Researcher: The target is HisH, an imidazole glycerol phosphate synthase subunit from Alphaproteobacteria: MNIGIIDYGSGNLHSVHNAVRHAAAETNRDDHILRVTTAAELAACDQIILPGVGHFADCIAGLAAVDGLIETLNELVQEKARPFLGICVGMQLLADTGTEGGKTIAGLGWIPGQVKHLAGLIPTGDAASLKIPHMGWNHLHQHQPEHAVLANLPAQTQVYFVHSYMFELARSSDCLASASYGVDIPALIGRDNVLATQFHPEKSQQAGQIFLAGFLRWRP

The starting nanobody, numbered sequentially, is: DVQLVESGGGLVQPGGSLRLSCAASGRTSSIYLTGWFRQAPGKEREFVVAIFYNGATHDAVSLEGRFTISRDNAKNTVYLQINSLRPEDTAVYYCASSNSAILDYDNYEGSFDYWGQGTLVTVSS

A model of the two together, with the target as the first chain:
Amino acid sequence: MNIGIIDYGSGNLHSVHNAVRHAAAETNRDDHILRVTTAAELAACDQIILPGVGHFADCIAGLAAVDGLIETLNELVQEKARPFLGICVGMQLLADTGTEGGKTIAGLGWIPGQVKHLAGLIPTGDAASLKIPHMGWNHLHQHQPEHAVLANLPAQTQVYFVHSYMFELARSSDCLASASYGVDIPALIGRDNVLATQFHPEKSQQAGQIFLAGFLRWRP
Amino acid sequence: DVQLVESGGGLVQPGGSLRLSCAASGRTSSIYLTGWFRQAPGKEREFVVAIFYNGATHDAVSLEGRFTISRDNAKNTVYLQINSLRPEDTAVYYCASSNSAILDYDNYEGSFDYWGQGTLVTVSS
């Protein structure tokens, strides 16, 4: 199987690549982990991972700058139903839009909702004691523990977060797991063949490895 | 390069409706944002509405929902439906597009790379 990690000039791909390679070895499969920089390379992938860090606008601009990449991504994921995982900002890019400093930026539009800054979403009394970014280990509250990618995660699992923006979902059924940080933060979202995490599986030690192995075995 | 051609303008009576078209040609696969602007006589050009490549839309707040944007990807054409026309809607209507999926609320015009020549809508008084 060809597992594509999209490199569009954003994020620390080395950590994601290493974590995926480690998880693939544990699945006892002959998988090829590919760093994807062109639409042609993407078209050859059986599973797709979209990492992202930094600003929503920069990540969208990075994808758009690669000729044909967004069109091919839409074809493979939305039309051909290839399994997809978004990580951190890569999760947020699935929204209809994100807002940053007087700008509206269109995401991929695969999961209904908007990406907004945490400061505007946390109730005022609670915000006095909570720092932004949301940074550190936090408990994963599983809403669909029977889901294939959650089935092997313990109920008291903690995972690593570092983010200042949050995906405000239009449909609560797209939230598979959440974390509490002054507001309920969608931590794992999914629909059909699409999954995405706000947390970083590549920084979440054993829990991240169990999750990634579950994704690699996942047959939606 | 992208070329944009507006059509559908004309003379209409108050309370009527009109549908404008913006046909795109050239490198249309690189269009991530399409918008409509208008310029009334003696006024600055103002933003009306935009549609992103993913189907999300953004309207100018002052237009009270009378302007609806839609897209036909098979024809590479974006439409502006104008309902309940008023004399103050008399303007040249411009289509614009961008290779970027970013709409800057502080500089709407700067968000767009390519512009059509405009189509005149006249609402009789």
């Amino acid at each position: 199987m060809n597992i594509g990690i999209i490199d569009y000039g954003s994020g620390n791909l080395h950590s994601v690549h290493n974590a995926v390679r480690h998880a693939a070895a544990e699945t006892n499969r002959d998988d090829h982990i590919l760093r994807v920089t062109t639409a042609a390379e993407l078209a050859a992938c059986d599973q797709i991972i979209l990492p992202g860090v930094g600003h929503f606008a920069d990540c969208i601009a990075g994808l758009a700058a690669v000729d044909g990449l967004i069109e091919t991504l839409n074809e493979l994921v939305q039309e051909k139903a290839r399994p997809f995982l978004g990580i951190c900002v890569g999760m947020q890019l699935l929204a209809d839009t994100g807002t940053e400093g007087g700008k509206t930026i269109a995401g991929l539009g695969w999961i209904p909702g908007q990406v907004k800054h945490l400061a505007g979403l946390i109730p005022t009394g609670d915000a006095a004691s909570l720092k932004i970014p949301h940074m550190g280990w936090n408990h994963l509250h599983q809403h669909q523990p029977e889901h294939a990618v959650l089935a092997n995660l313990p109920a008291q699992t903690q995972v690593y977060f570092v983010h200042s923006y949050m995906f405000e979902l239009a449909r609560s059924s797209d939230c598979l797991a959440s974390a509490s940080y002054g507001v309920d933060i969608p931590a794992l979202i999914g629909r059909d063949n699409v999954l995405a995490t706000q947390f970083h599986p590549e920084k979440s030690q054993q829990a991240g490895q169990i999750f990634l192995a579950g994704f690699l075995r996942w047959r939606p | 390069d992208v070329q944009l051609v507006e059509s559908g303008g004309g003379l209409v009576q108050p309370g009527g409706s009109l549908r404008l078209s913006c046909a795109a040609s050239g490198r249309t696969s690189s269009i991530y944002l399409t918008g409509w602007f208008r310029q009334a006589p003696g006024k600055e050009r103002e933003f009306v509405v935009a549609i992103f490549y993913n189907g999300a839309t953004h309207d100018a707040v002052s237009l009270e929902g009378r302007f609806t944007i839609s897209r036909d990807n098979a024809k590479n054409t974006v439409y502006l439906q104008i309902n309940s026309l008023r004399p103050e809607d008399t303007a040249v209507y411009y289509c614009a597009s961008s290779n970027s999926a970013i709409l800057d609320y502080d500089n709407y015009e700067g968000s767009f790379d390519y512009w059509g020549q405009g189509t005149l809508v006249t609402v009789s008084s």

Modeller: All structures and binding changes here are computed predictions, not measurements.

Researcher: True or false: Phe52Tyr is predicted to cost the binder some binding.

Modeller: True, a great deal. Phe52, in CDR2, rests against Thr104 and Ala106 on a target strand. With tyrosine, the binder cannot be placed confidently, so the added hydroxyl may lack room or a partner.

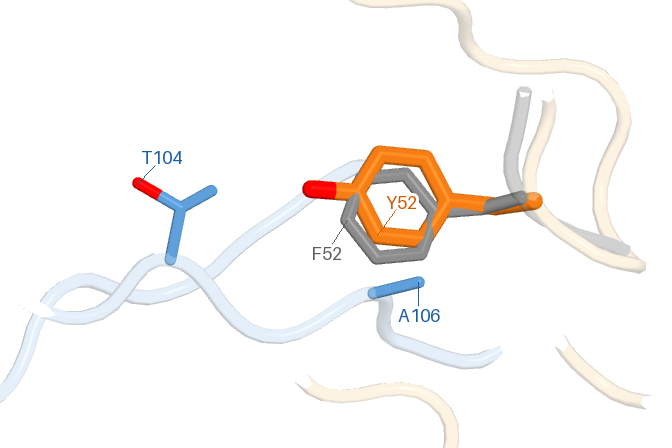
Phe52Tyr, with the old side chain gray, the new one orange, and target Thr104 and Ala106 blue. Only one of the repeated predictions is pictured each time, with dashes for its possible hydrogen bonds; the text follows the consensus of the predictions, so the two can differ.

Researcher: Is predicted binding gained or reduced with Phe52Leu?

Modeller: Sharply reduced, again with no reliable complex. Leucine is hydrophobic too, which suggests that the ring's size and flatness matter.

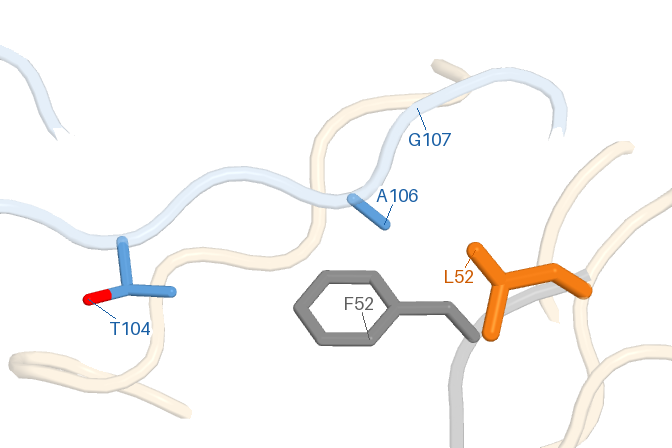
Phe52Leu beside target Thr104, Ala106 and Gly107.

Researcher: For Tyr32Pro/Asn54His, which way does modelled binding move?

Modeller: Steeply downward. Binder Tyr32, in CDR1, covers the target's helical Ala64 and Ile70, while binder Asn54 hydrogen-bonds to the backbone of target Asp96 and Gly107. No dependable arrangement emerges afterwards. Proline could distort its loop and histidine could misalign those bonds, but their effects are inseparable here.

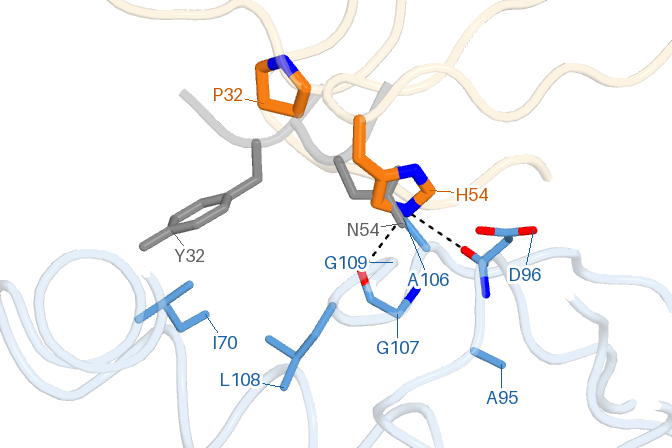
Tyr32Pro/Asn54His with target residues including Ile70, Asp96 and Gly107.

Researcher: True or false: Tyr53Phe/Asp106Asn would weaken predicted binding.

Modeller: False; it improves, and this design becomes the current lead. Binder residue 53 gives up a hydrogen bond to target Gly107's backbone, keeps target Ala106 and gains target Ile70, nonpolar neighbours that plausibly suit phenylalanine. Binder residue 106 only grazes target Gly102 either way, though removing its charge could also contribute.

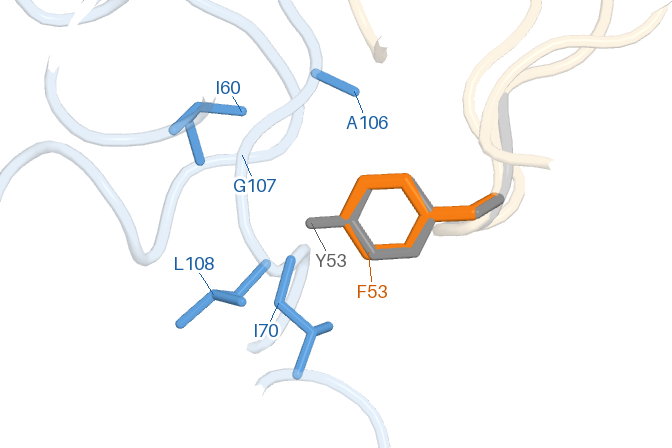
Tyr53Phe among target Ile60, Ile70, Ala106, Gly107 and Leu108.

Researcher: Does adding Ser30Arg to that lead gain or reduce binding?

Modeller: Neither; the prediction is about level, so serine stays. Binder Ser30 has no lasting contact, whereas arginine forms a salt bridge with target Asp67. Shedding water and restraining a flexible side chain may offset that attraction.

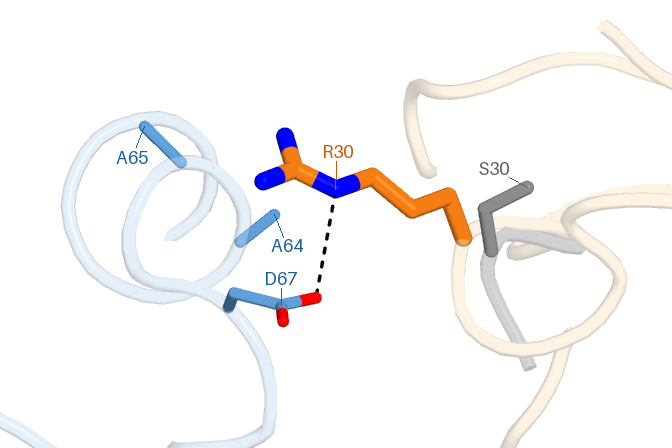
Ser30Arg near target Ala64, Ala65 and Asp67.

Researcher: In which direction does Ala56Val/Ile102Thr take computed binding?

Modeller: Upward, and both substitutions join the current lead. Binder Ala56 merely brushes target Asp96 and Thr97, while the larger valine settles against Asp96. In CDR3, threonine keeps isoleucine's contacts with target Lys103 and Ile105. Better filling at 56 is a plausible reason, although this pair does not isolate it.

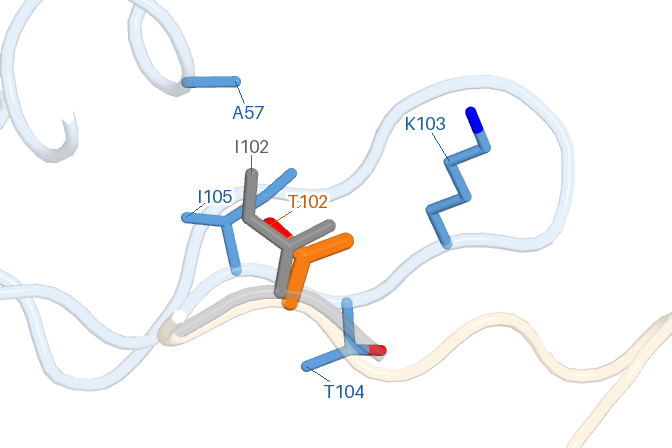
Ile102Thr with target Ala57, Lys103, Thr104 and Ile105.

Researcher: True or false: Tyr32Gln would cost some binding.

Modeller: True, and the predicted loss is large. Glutamine finds no stable contact to replace the ring's hold on target Ala64 and Ile70. A polar amide seems a poor cover for that hydrophobic patch.

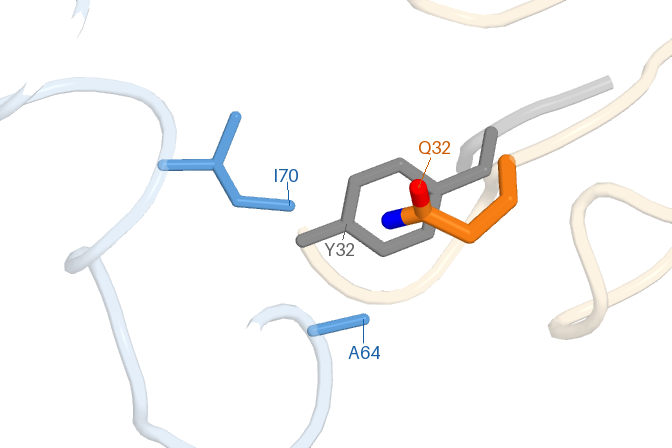
Tyr32Gln beside target Ala64 and Ile70.

Researcher: Is binding expected to rise or fall with Phe52Leu/Thr102Glu?

Modeller: To fall a long way. Binder Leu52 reaches target Ala106 but loses target Thr104. Binder Glu102 still lies against target Lys103 and Ile105, adding a salt bridge to the lysine. Leucine is the likelier culprit, given its earlier result alone, and the bridge does not rescue the pair.

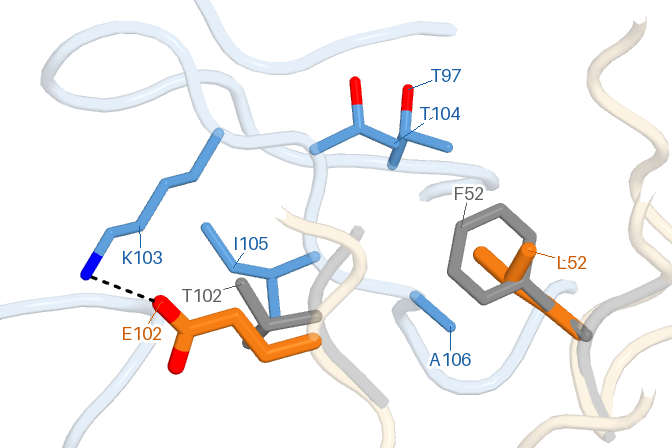
Phe52Leu/Thr102Glu with target Thr97 and Lys103 through Ala106.

Researcher: For Ser29His/Leu103Phe, what is the direction of any predicted change?

Modeller: There is little change, so neither is kept. Binder Ser29 skims target Asp67 and Glu71, whereas histidine leans on Asp67 and hydrogen-bonds to it. Binder residue 103 retains its backbone bond with target Thr104. Elsewhere, binder Phe52 gains target Ile105 and binder His58 gains target Thr104, but binder Tyr105 loses its packing and hydrogen bond with that threonine. These shifts may cancel.

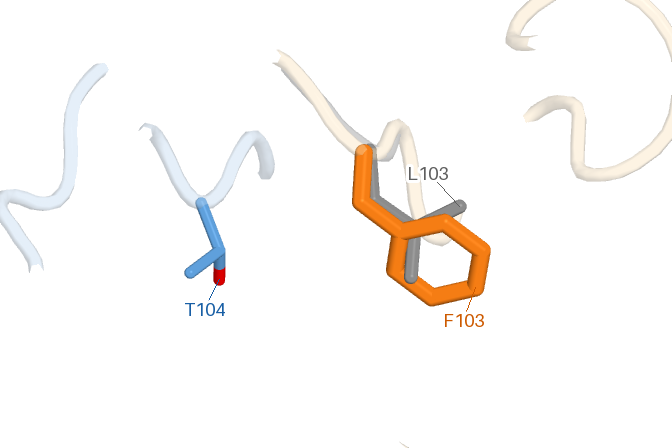
Leu103Phe beside target Thr104.

Researcher: True or false: Leu103Tyr would lower modelled binding.

Modeller: True, severely. The backbone bond to target Thr104 gives way to glancing contact with it and target Ile105. Binder Ala101 also loses its backbone bond to target Ala106, while binder Tyr32 and Phe52 part from target Ile70 and Thr104, respectively. Since phenylalanine preserves the pairing in the previous design, tyrosine's hydroxyl may be what unsettles the loop.

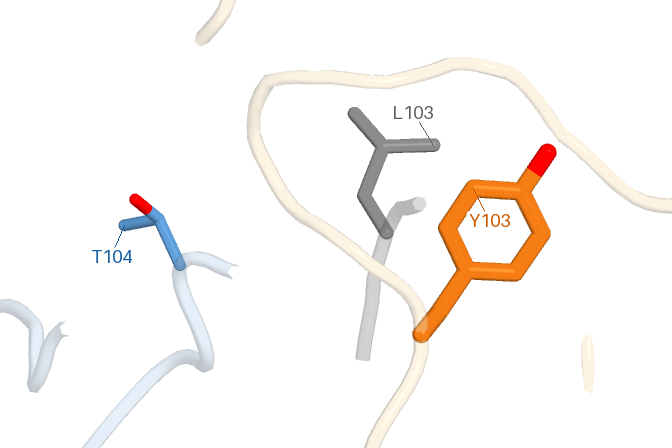
Leu103Tyr beside target Thr104.

Researcher: Is predicted binding gained or reduced with Phe53Asn/Asp104Asn?

Modeller: Greatly reduced. In the current lead, Phe53 meets target Ile70 and Ala106, and binder Asp104 lies against target Lys103. The variant has no trustworthy placement. Losing the hydrophobic ring, the negative charge beside lysine, or both could be responsible.

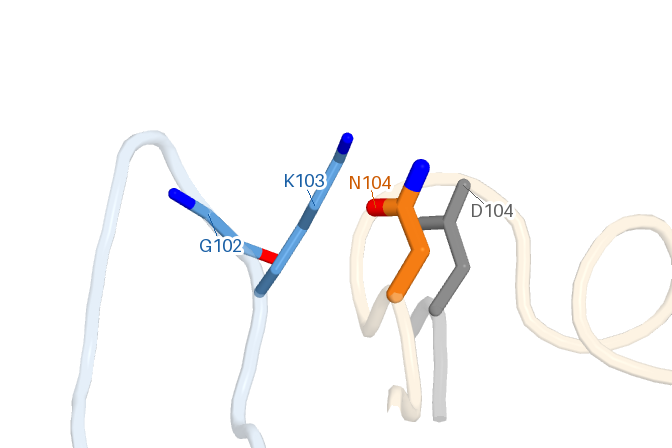
Asp104Asn near target Gly102 and Lys103.

Researcher: Which way does computed binding go with Tyr32Arg/Asp104Glu?

Modeller: Neither way appreciably, and the current lead stands. Binder Arg32 trades contact with target Ala64 and Ile70 for a salt bridge with target Glu71, perhaps compensation that glutamine lacks. Binder Glu104 preserves both the charge and the contact with target Lys103.

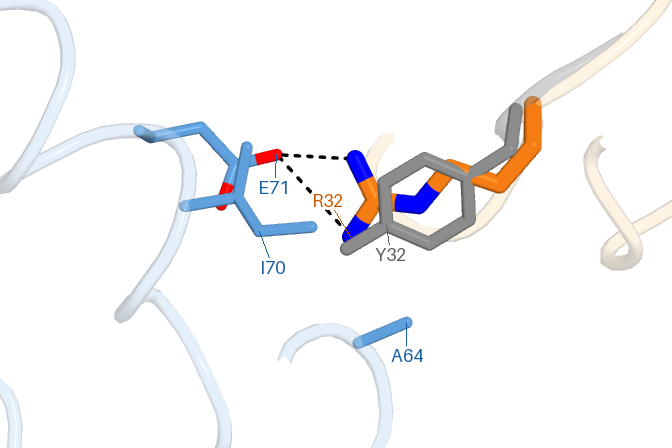
Tyr32Arg with target Ala64, Ile70 and Glu71.

Researcher: True or false: Phe53Trp/Val56Asn would sacrifice binding.

Modeller: True; predicted binding drops heavily. No convincing complex remains to show what replaces binder Phe53 against target Ile70 and Ala106, or binder Val56 against target Asp96. Tryptophan may be too bulky, or asparagine may fit less snugly than valine.

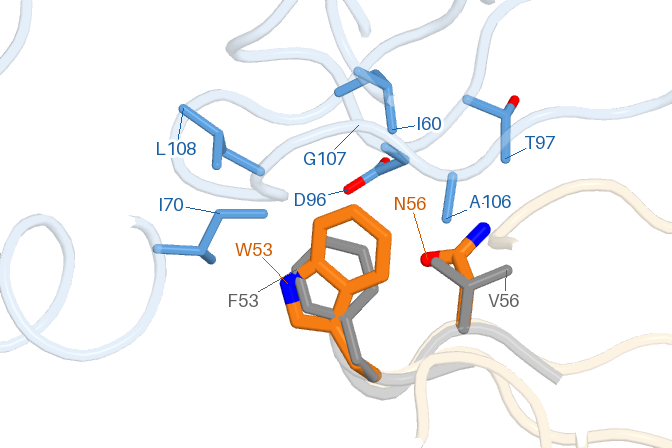
Phe53Trp/Val56Asn with target residues including Ile70, Asp96 and Ala106.

Researcher: Is modelled binding gained or reduced with Tyr105His?

Modeller: Gained, so histidine enters the current lead. Like tyrosine, it makes a backbone bond with target Gly102, hydrogen-bonds to target Thr104 and nestles against both. It also contacts target Lys103, suggesting that the smaller polar ring fits this stretch more closely.

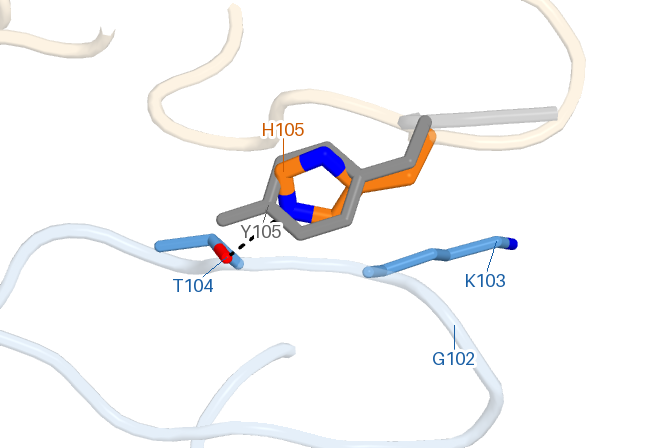
Tyr105His beside target Gly102, Lys103 and Thr104.

Researcher: For Val56Ala/His105Glu, where does predicted binding head?

Modeller: Downward. Binder Glu105 keeps the hydrogen bonds but loses the ring's packing along target Gly102 through Thr104. Binder Ala56 returns to faint contact with target Asp96 and Thr97. Although binder Asn54 picks up target Gly109, reduced packing at either substituted position could explain the decline.

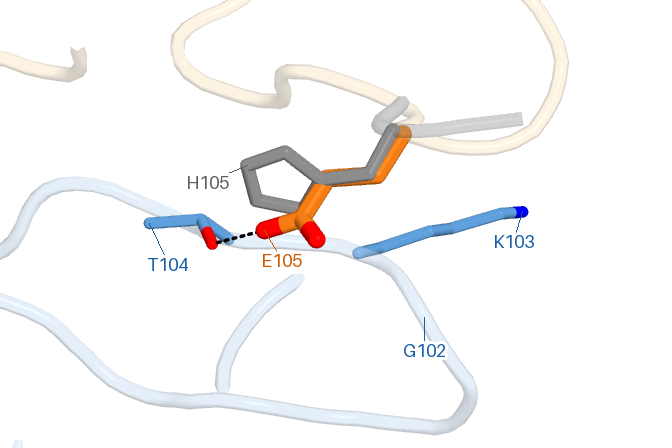
His105Glu beside target Gly102, Lys103 and Thr104.

Researcher: Which design is best overall?

Modeller: The one carrying Tyr53Phe/Ala56Val/Ile102Thr/Tyr105His/Asp106Asn, with a confidently modelled interface and far better predicted binding than the start: DVQLVESGGGLVQPGGSLRLSCAASGRTSSIYLTGWFRQAPGKEREFVVAIFFNGVTHDAVSLEGRFTISRDNAKNTVYLQINSLRPEDTAVYYCASSNSATLDHNNYEGSFDYWGQGTLVTVSS

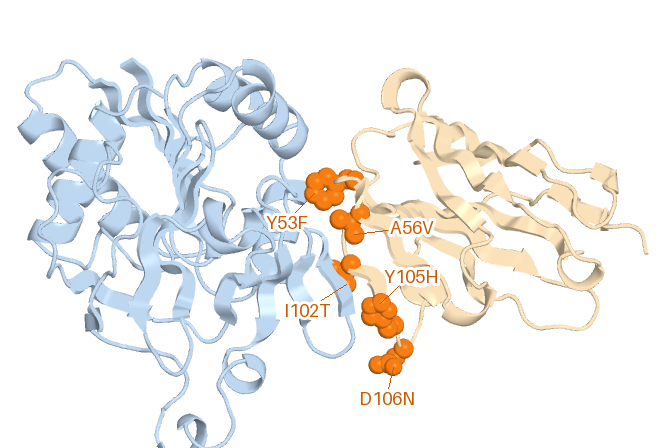
The final complex, with the target pale blue, the binder pale orange and side chains that differ from the start as orange spheres.

Researcher: What does this target want from a binder?

Modeller: The predictions favor a CDR3 whose Ala101, Leu103 and His105 pair backbone to backbone with target Ala106, Thr104 and Gly102, respectively. Alongside, binder Thr102 and an acidic residue at 104 meet target Lys103, and a compact polar ring suits binder position 105.

In CDR2, they favor phenylalanines at 52 and 53 around target Ala106, Asn54 for bonding to the target backbone, and valine at 56. In CDR1, Tyr32 covers target Ala64 and Ile70, though arginine appears tolerable there alongside binder Glu104.

They argue against tyrosine or leucine at binder position 52, glutamine at 32 and tyrosine at 103. Paired substitutions also cast doubt on binder Pro32, Asn53, Trp53, His54 and Glu105. No design that adds a salt bridge improves predicted binding, so close fit and intact backbone pairing look like the better priorities.